Reshaping an antibody Fv against a HicA family toxin

The target is a HicA family toxin from a type II toxin-antitoxin system of Cyanophyceae. The site is mostly helical, bordered by strand and loop residues, and mixes charged, polar and hydrophobic side chains.

Target sequence: MPKKIRELKQMLRKAGFIQKPGKGSHTNWTHFLYSGRVTVSGKDKTDAKPYQEKEVIKAIQEVSRKQENEEN

Starting Fv: VH: QVQLVQSGAEVKKPGSSVKVSCKASGGTFDDSEDSWVRQAPGQGLEYLGEVFPGDEYTNYNKKFKGRVTITADKSTSTAYMELSSLRSEDTAVYYCAREEPSIEGKGKIPLYWGQGTMVTVSS VL: DVVMTQSPLSLPVTLGQPASISCRSSQSDPILLLFTSLNWFQQRPGQSPRRLIYKISKRASGVPDRFSGSGSGTDFTLKISRVEAEDVGVYYCMQDSLDTYTFGQGTKLEIK

Modelled complex:
Amino acid sequence: MPKKIRELKQMLRKAGFIQKPGKGSHTNWTHFLYSGRVTVSGKDKTDAKPYQEKEVIKAIQEVSRKQENEEN
Amino acid sequence: QVQLVQSGAEVKKPGSSVKVSCKASGGTFDDSEDSWVRQAPGQGLEYLGEVFPGDEYTNYNKKFKGRVTITADKSTSTAYMELSSLRSEDTAVYYCAREEPSIEGKGKIPLYWGQGTMVTVSS
Amino acid sequence: DVVMTQSPLSLPVTLGQPASISCRSSQSDPILLLFTSLNWFQQRPGQSPRRLIYKISKRASGVPDRFSGSGSGTDFTLKISRVEAEDVGVYYCMQDSLDTYTFGQGTKLEIK
């Protein structure tokens, strides 16, 4: 089942990413432990595309791995 | 350190509304997550909803469907929870809690609690 | 709708002995299980709750190392290696899902 755009944004919020305004209909998400930014485009009610899910999951996993190293 | 101070106890009649405030001192209000939890006398914890003050995004427990409104005021570092159409079953202690981000993604993720606000709904 | 089931609901323990509380989630979505956070809270009599454990096994600041959390998937455990008098209270697991928090029923820890 595809996730909604709203659900991808919530995954980012729960992982500690901060939303910054983007151009047009997209939002940019940053985290101190993430060297890039995650851009999420589309309306909250629409289904996310597979590449959007993958990018969000990858970004969250990178931050999680770095946080685990910092707490060790 | 962050301290959360909630508004004082309230006695309300059925059918009225209550608005509880939660003022934060310290921390990074815009980067936090503020949530609201209640506890009826002798009962467990129950989630009401949350707000992310940075983008004002909210979630609500479906059980309360439309009766709960949570807001944040960045200029005063204060979150609010309003519960409408009060019933005797809404008698509880209402808590705010704030999760702050760790500094630069390092270390522990702190969670702070307010002192609680007793709301009594009686005829 | 997610349900969190704690066991036991009442836990009398002798001072100095270990205690263990289990929590089971009804969440079945593999992606949500990967990214949701399992927490443990302690509420001493007359006090606000406090977080003991977050992200399944990470101790919150100021929490003694006699508290540990473990688990994966849908099954989670809070352990106290040696119960002290100050540990009396009610313990709640909570799963932080994307759209809601779900608390377990609570486990009342008492000293025999």

All structures and changes in binding here come from computation, not experiment. Numbering runs sequentially along each chain. Binder residues are marked VH or VL, and unmarked residues belong to the target. Each mutant is compared with the parent sequence, the best design so far.

What does VH p.Asp55Glu + VH p.Gly107Asn + VL p.Leu32Gln + VL p.Phe35Val do?

Result: Predicted affinity is lower, and the complex cannot be placed reliably. In the parent, VL Phe35 lies against Met11, Ile57, Ile60 and Gln61, and VH Asp55 pairs with Arg13. Valine may underfill that largely hydrophobic patch, but no swap is isolated.

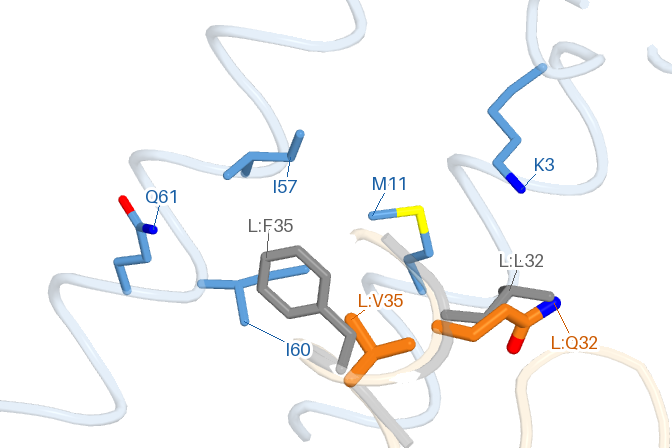
VL p.Phe35Val + VL p.Leu32Gln, old side chains gray and new ones orange, with target Lys3, Met11, Ile57, Ile60 and Gln61 in blue. Each close-up shows one of several predicted models, with close polar atoms joined by dashes; the text goes by what most predictions agree on, which may be fewer bonds.

How does VH p.Phe52Met + VL p.Phe35Leu + VL p.Tyr101Lys fare?

Result: It is expected to hurt, and its pose is uncertain. Aromatic rings disappear at each position, including the VH Phe52 ring that covers Gln10, Arg13 and Lys14. The new lysine might also repel Lys14.

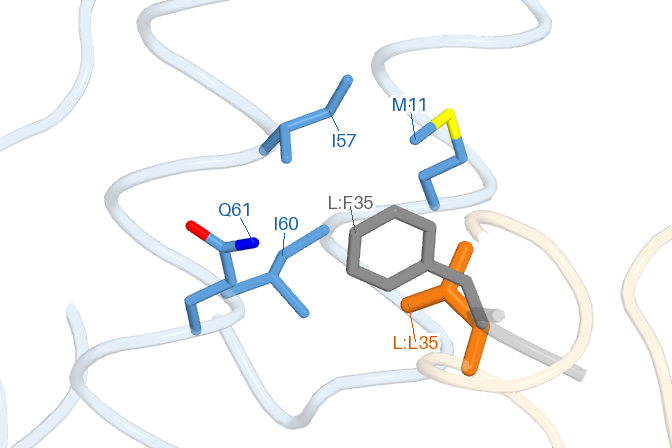
VL p.Phe35Leu with Met11, Ile57, Ile60 and Gln61.

What about VH p.Gly105His, in CDR-H3?

Result: Predicted affinity is higher, and this becomes the parent sequence. Glycine only grazes the target and histidine makes no lasting contact, so local contacts do not explain the gain. Elsewhere, VH Lys108 reaches Glu71 and VL Ile31 reaches Met11, while VH Lys106 leaves Glu70.

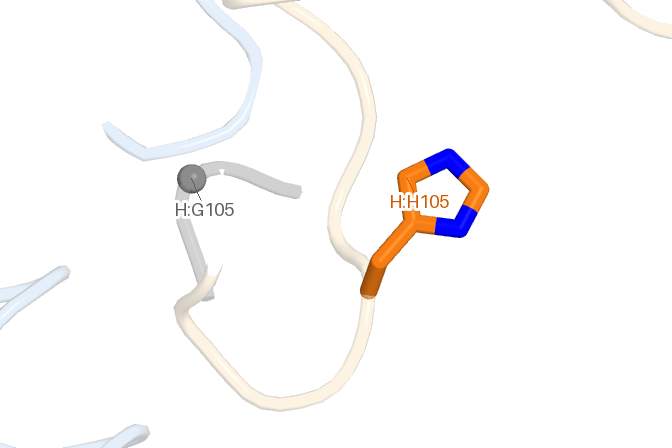
VH p.Gly105His, with the old binder overlaid on the new pose.

What follows from VH p.Glu50Asp + VH p.Tyr57Ser + VH p.Glu104Gly + VL p.Asp99Ser?

Result: By the model, this mutant is far less likely to bind and has no dependable pose. In the parent, VH Glu50 forms a salt bridge with Lys14, VL Asp99 pairs with Arg6, and VH Tyr57 rests on Gln10 and Arg13. Shortening them together probably strips support from this basic helix.

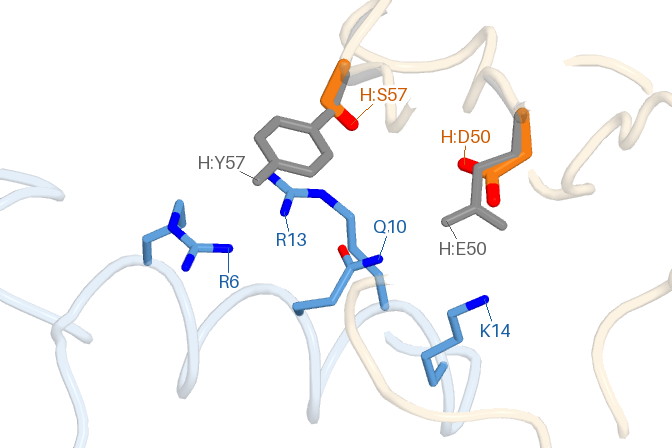
VH p.Tyr57Ser + VH p.Glu50Asp overlaid on the earlier pose, with Arg6, Gln10, Arg13 and Lys14.

And VH p.Asp55Glu + VH p.Tyr57Asn + VL p.Phe35Thr?

Result: Predicted affinity is much lower, again without a trustworthy pose. Small polar residues replace the rings covering Gln10 and Arg13 and the patch around Met11. Lost packing is a plausible cause, though the swaps cannot be separated.

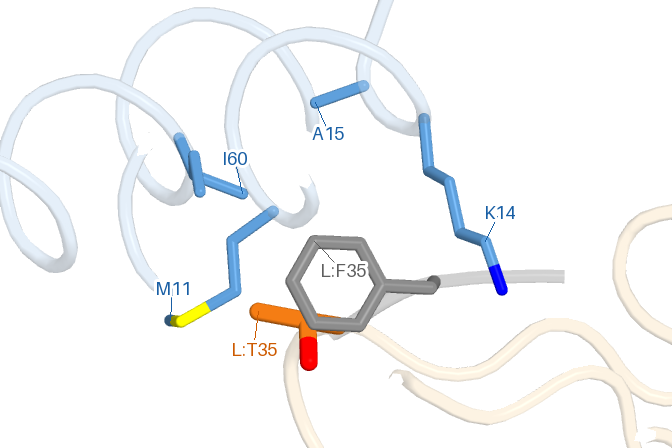
VL p.Phe35Thr with Met11, Lys14, Ala15 and Ile60.

What does VH p.Gly54Asn do in CDR-H2?

Result: The swap is predicted to be beneficial and is kept. Glycine has no stable contact, whereas asparagine lies against Ile18 and hydrogen-bonds to the Gln19 backbone. A short amide seems well suited to the backbone of this strand.

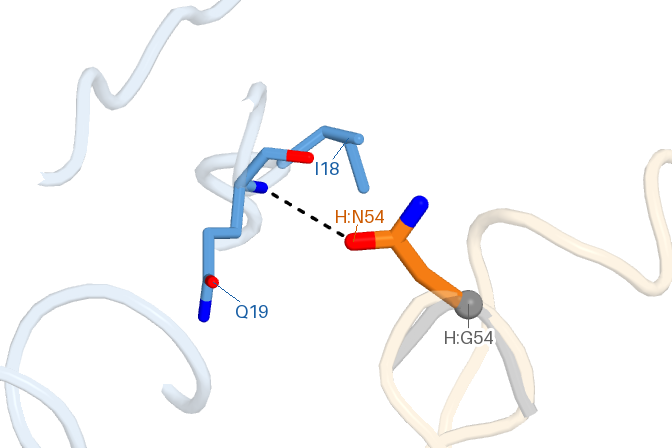
VH p.Gly54Asn with Ile18 and Gln19.

How does VH p.Pro101Arg + VH p.Glu104Arg + VL p.Thr36Asn compare?

Result: It is expected to help, and all three swaps carry forward. Like the proline, VH Arg101 sits against Gly16, but it adds a hydrogen bond to the Arg13 backbone. VH Arg104 only brushes Gln67 and Glu70, and VL Asn36 has no settled contact, although neighboring VL Leu34 gains Ile57. The new bond or the repacking could contribute.

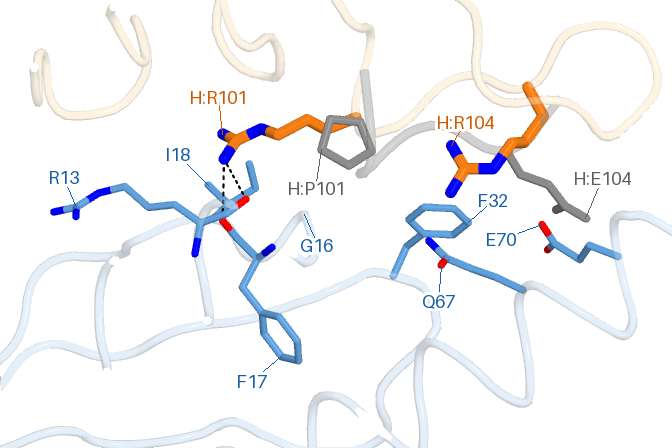
VH p.Pro101Arg + VH p.Glu104Arg with Arg13, Gly16, Gln67, Glu70 and nearby target residues.

What is the effect of VH p.Lys106Ser?

Result: It is predicted to be neutral, so the parent stays. Neither side chain holds the target from this CDR-H3 position, and a new salt bridge between VH Arg104 and Glu70 brings no net gain.

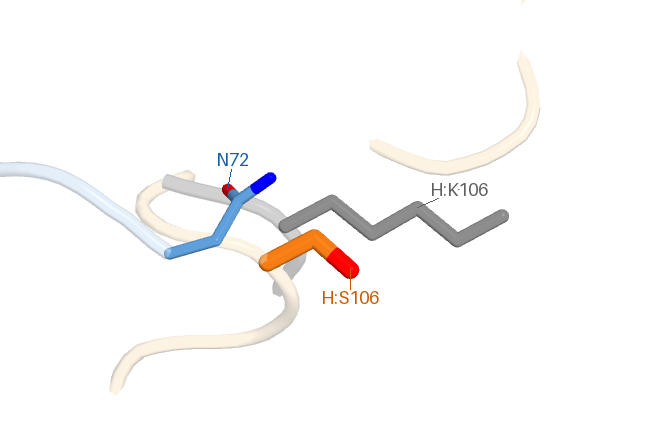
VH p.Lys106Ser with Asn72.

What happens with VH p.Glu33Tyr + VH p.Asp55Lys + VH p.Tyr57Arg?

Result: Predicted affinity is about the same, and the mutant is set aside. The replaced acids lose their salt bridges to Lys14 and Arg13, and VH Arg57 lies against the like-charged Arg13. In possible compensation, VH Tyr33 hydrogen-bonds to the backbone of Arg13 and Gly16, and VL Asp29 pairs with Lys3.

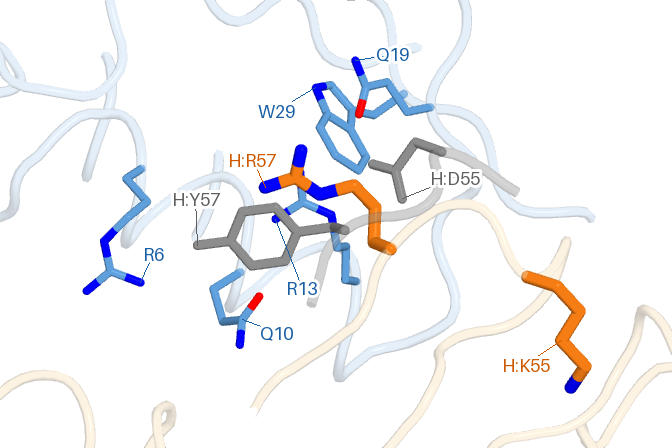
VH p.Tyr57Arg + VH p.Asp55Lys with Arg6, Gln10, Arg13, Gln19 and Trp29.

What about VH p.His105Ser?

Result: The model finds little difference, and histidine remains. Neither residue has a lasting contact, suggesting that the earlier gain here does not require histidine in particular.

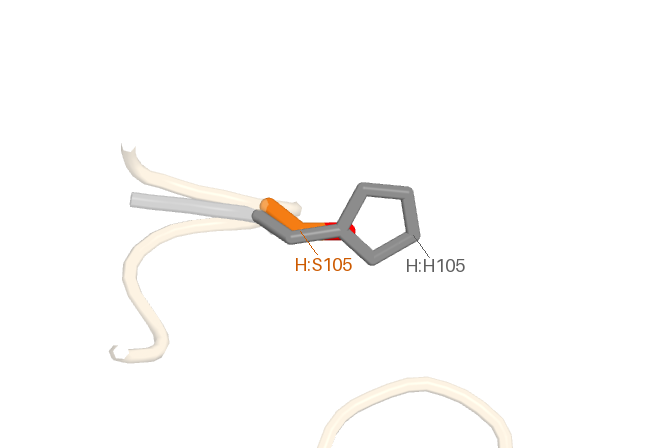
A close view of VH p.His105Ser.

How does VL p.Leu34Trp, in CDR-L1, fare?

Result: The swap is predicted to be neutral and is not kept. Leucine touches Ile57, and tryptophan extends to Ile60 and Gln61. Hydrogen bonds from VH Tyr57 and VH Arg101 are lost, perhaps offsetting the wider coverage.

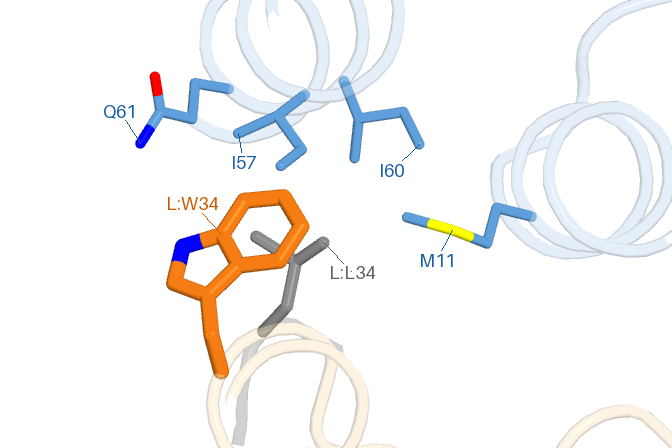
VL p.Leu34Trp with Met11, Ile57, Ile60 and Gln61.

What does VH p.Gly107Ser do?

Result: Predicted affinity hardly moves, so glycine stays. Serine settles against Glu71, which glycine only skims, but this small addition appears to be worth little.

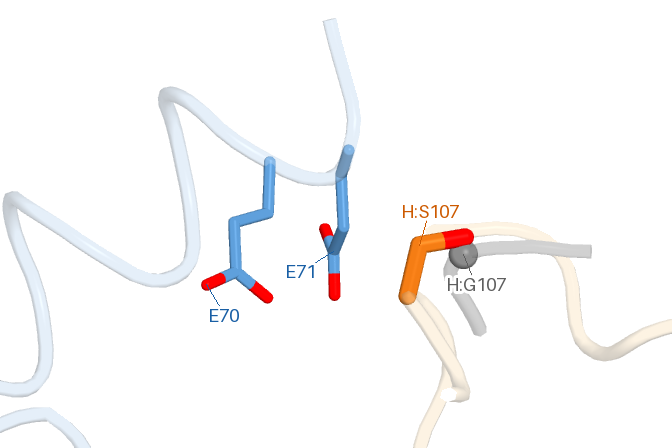
VH p.Gly107Ser with Glu70 and Glu71.

And VH p.Ser102Thr, in the same loop?

Result: It is expected neither to help nor to hurt, and is dropped. Serine grazes Phe32, while threonine, with its extra methyl group, rests on Ile18 to no evident advantage.

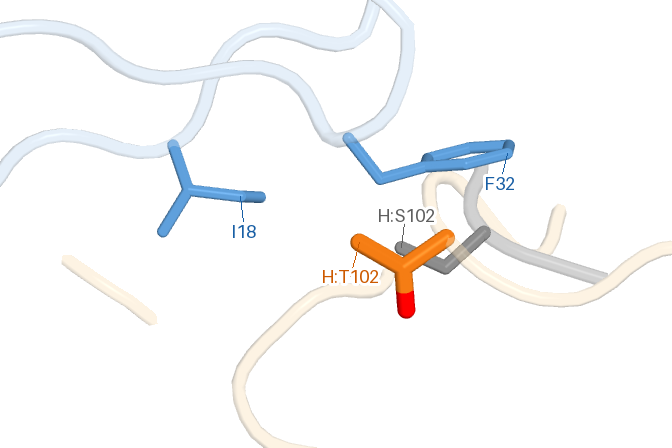
VH p.Ser102Thr with Ile18 and Phe32.

What comes of VH p.Asp55Tyr?

Result: The swap is predicted to be strongly deleterious. Aspartate pairs with Arg13 and hydrogen-bonds to Gln19. Tyrosine bonds to the Phe17 and Gln19 backbone instead, while VH Asn54 loses its own backbone bond. Those losses may matter, but the neutral mutant carrying VH Lys55 shares them, so either its other swaps compensate or the bulky ring adds a cost.

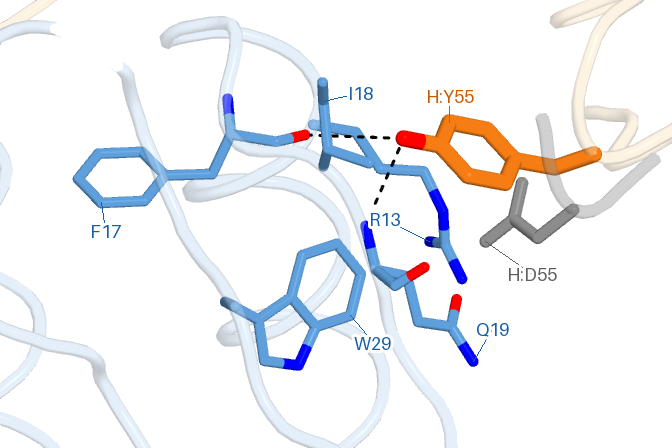
VH p.Asp55Tyr with Arg13, Phe17, Ile18, Gln19 and Trp29.

How does VH p.Arg104Lys + VL p.Ile31Asp + VL p.Asp96Ser + VL p.Ser97Asp compare?

Result: By the model it is more likely to bind, and it becomes the parent sequence. VL position 31 trades packing against Lys3 and Met11 for a salt bridge with Lys3. VL position 96 gives up its salt bridge to Lys14, which gains a hydrogen bond with VL Tyr101. VL Asp97 scarcely reaches Lys14, and VH Lys104 has no stable partner. Charge matching at Lys3 is plausible, but is not tested alone.

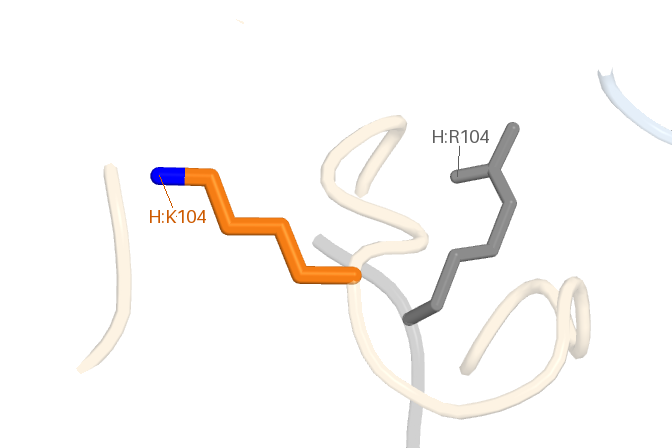
VH p.Arg104Lys, with the old binder superimposed on the new pose.

What is the effect of VH p.Tyr57Asp?

Result: Predicted affinity is far lower. Tyrosine hydrogen-bonds to Arg6 and spreads over Arg6, Gln10 and Arg13. Aspartate forms salt bridges with both arginines but keeps only the Arg13 packing, and VL Asp99 loses Arg6. Broad coverage seems to matter more here than opposite charge, which also fits the tolerance of a long arginine in an earlier mutant.

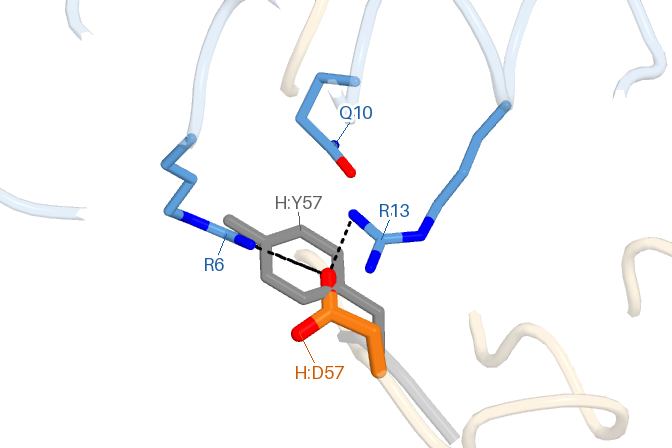
VH p.Tyr57Asp with Arg6, Gln10 and Arg13.

What happens with VH p.Asp55Lys + VL p.Phe35Trp + VL p.Leu98Tyr?

Result: It is expected to hurt badly. VL Trp35 adds Ile60, and VL Tyr98 adds Lys3 while preserving the backbone bond to Gln10. However, VH position 55 loses Arg13 and Gln19, VH Glu33 loses Lys14, and VH Asn54 and VH Tyr57 lose hydrogen bonds. Larger VL residues may unseat VH, although the charge reversal could also contribute.

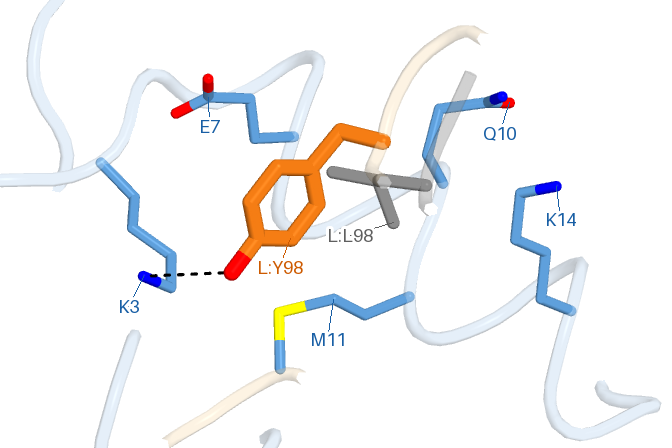
VL p.Leu98Tyr with Lys3, Glu7, Gln10, Met11 and Lys14.

What about VH p.Lys106Arg + VL p.Leu34Ser + VL p.Lys58His?

Result: Predicted affinity is essentially unchanged, and the parent stands. VL Ser34 gives up packing against Ile57 and Ile60. VL His58 replaces salt bridges to Glu68 and Glu71 with a hydrogen bond and packing at Glu68, and VH Arg106 remains marginal. The lost contacts appear dispensable in this combination.

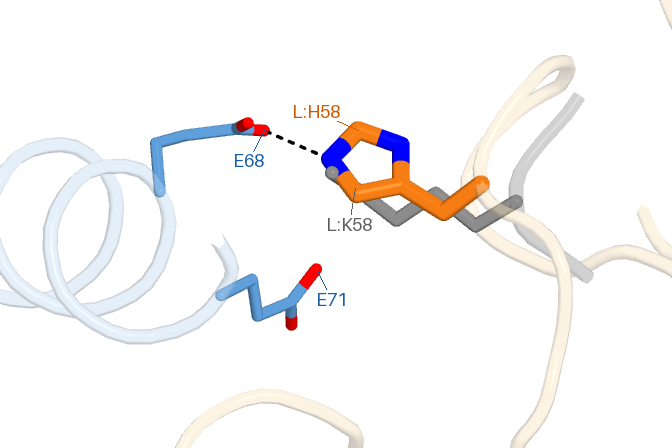
VL p.Lys58His with Glu68 and Glu71.

The best design overall has much higher predicted affinity than the start and a confidently modelled interface. It carries VH p.Gly54Asn + VH p.Pro101Arg + VH p.Glu104Lys + VH p.Gly105His + VL p.Ile31Asp + VL p.Thr36Asn + VL p.Asp96Ser + VL p.Ser97Asp.

Final Fv: VH: QVQLVQSGAEVKKPGSSVKVSCKASGGTFDDSEDSWVRQAPGQGLEYLGEVFPNDEYTNYNKKFKGRVTITADKSTSTAYMELSSLRSEDTAVYYCAREERSIKHKGKIPLYWGQGTMVTVSS VL: DVVMTQSPLSLPVTLGQPASISCRSSQSDPDLLLFNSLNWFQQRPGQSPRRLIYKISKRASGVPDRFSGSGSGTDFTLKISRVEAEDVGVYYCMQSDLDTYTFGQGTKLEIK

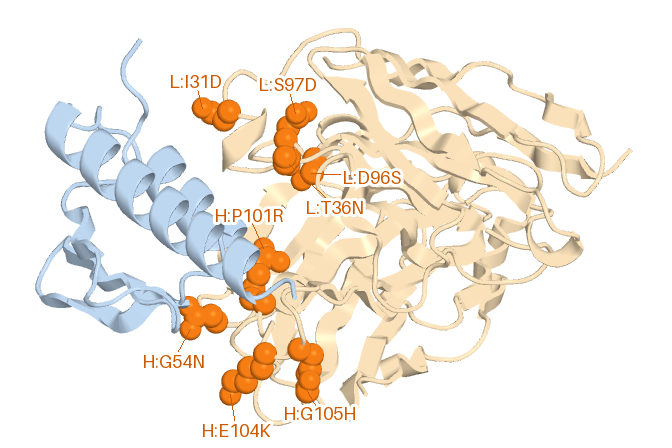
The whole final complex, target pale blue and binder pale orange, with side chains that differ from the start as orange spheres.

The predictions favor a binder that meets the target's basic residues with acids: VH Glu33 and VH Glu50 at Lys14, VH Asp55 at Arg13, VL Asp99 at Arg6 and VL Asp31 at Lys3. Alongside these, they favor broad packing from the rings of VH Phe52 and VH Tyr57 over Gln10 and Arg13, and from hydrophobic VL Phe35 and VL Leu98 around Met11. Hydrogen-bonding side chains that reach the target backbone, VH Asn54 and VH Arg101, complete the interface. Single swaps support the choices at VH 54, 55 and 57, while the rest is inferred from combinations and modelled contacts.

The predictions argue against tyrosine at VH 55, short side chains at VH 57 and, less certainly, replacing VL Phe35, which is only ever changed alongside other residues. They give little reward for extra bulk at VL 34 or small swaps at VH 102, 106 and 107. New contacts are favored mainly when the existing hold on the basic helix survives.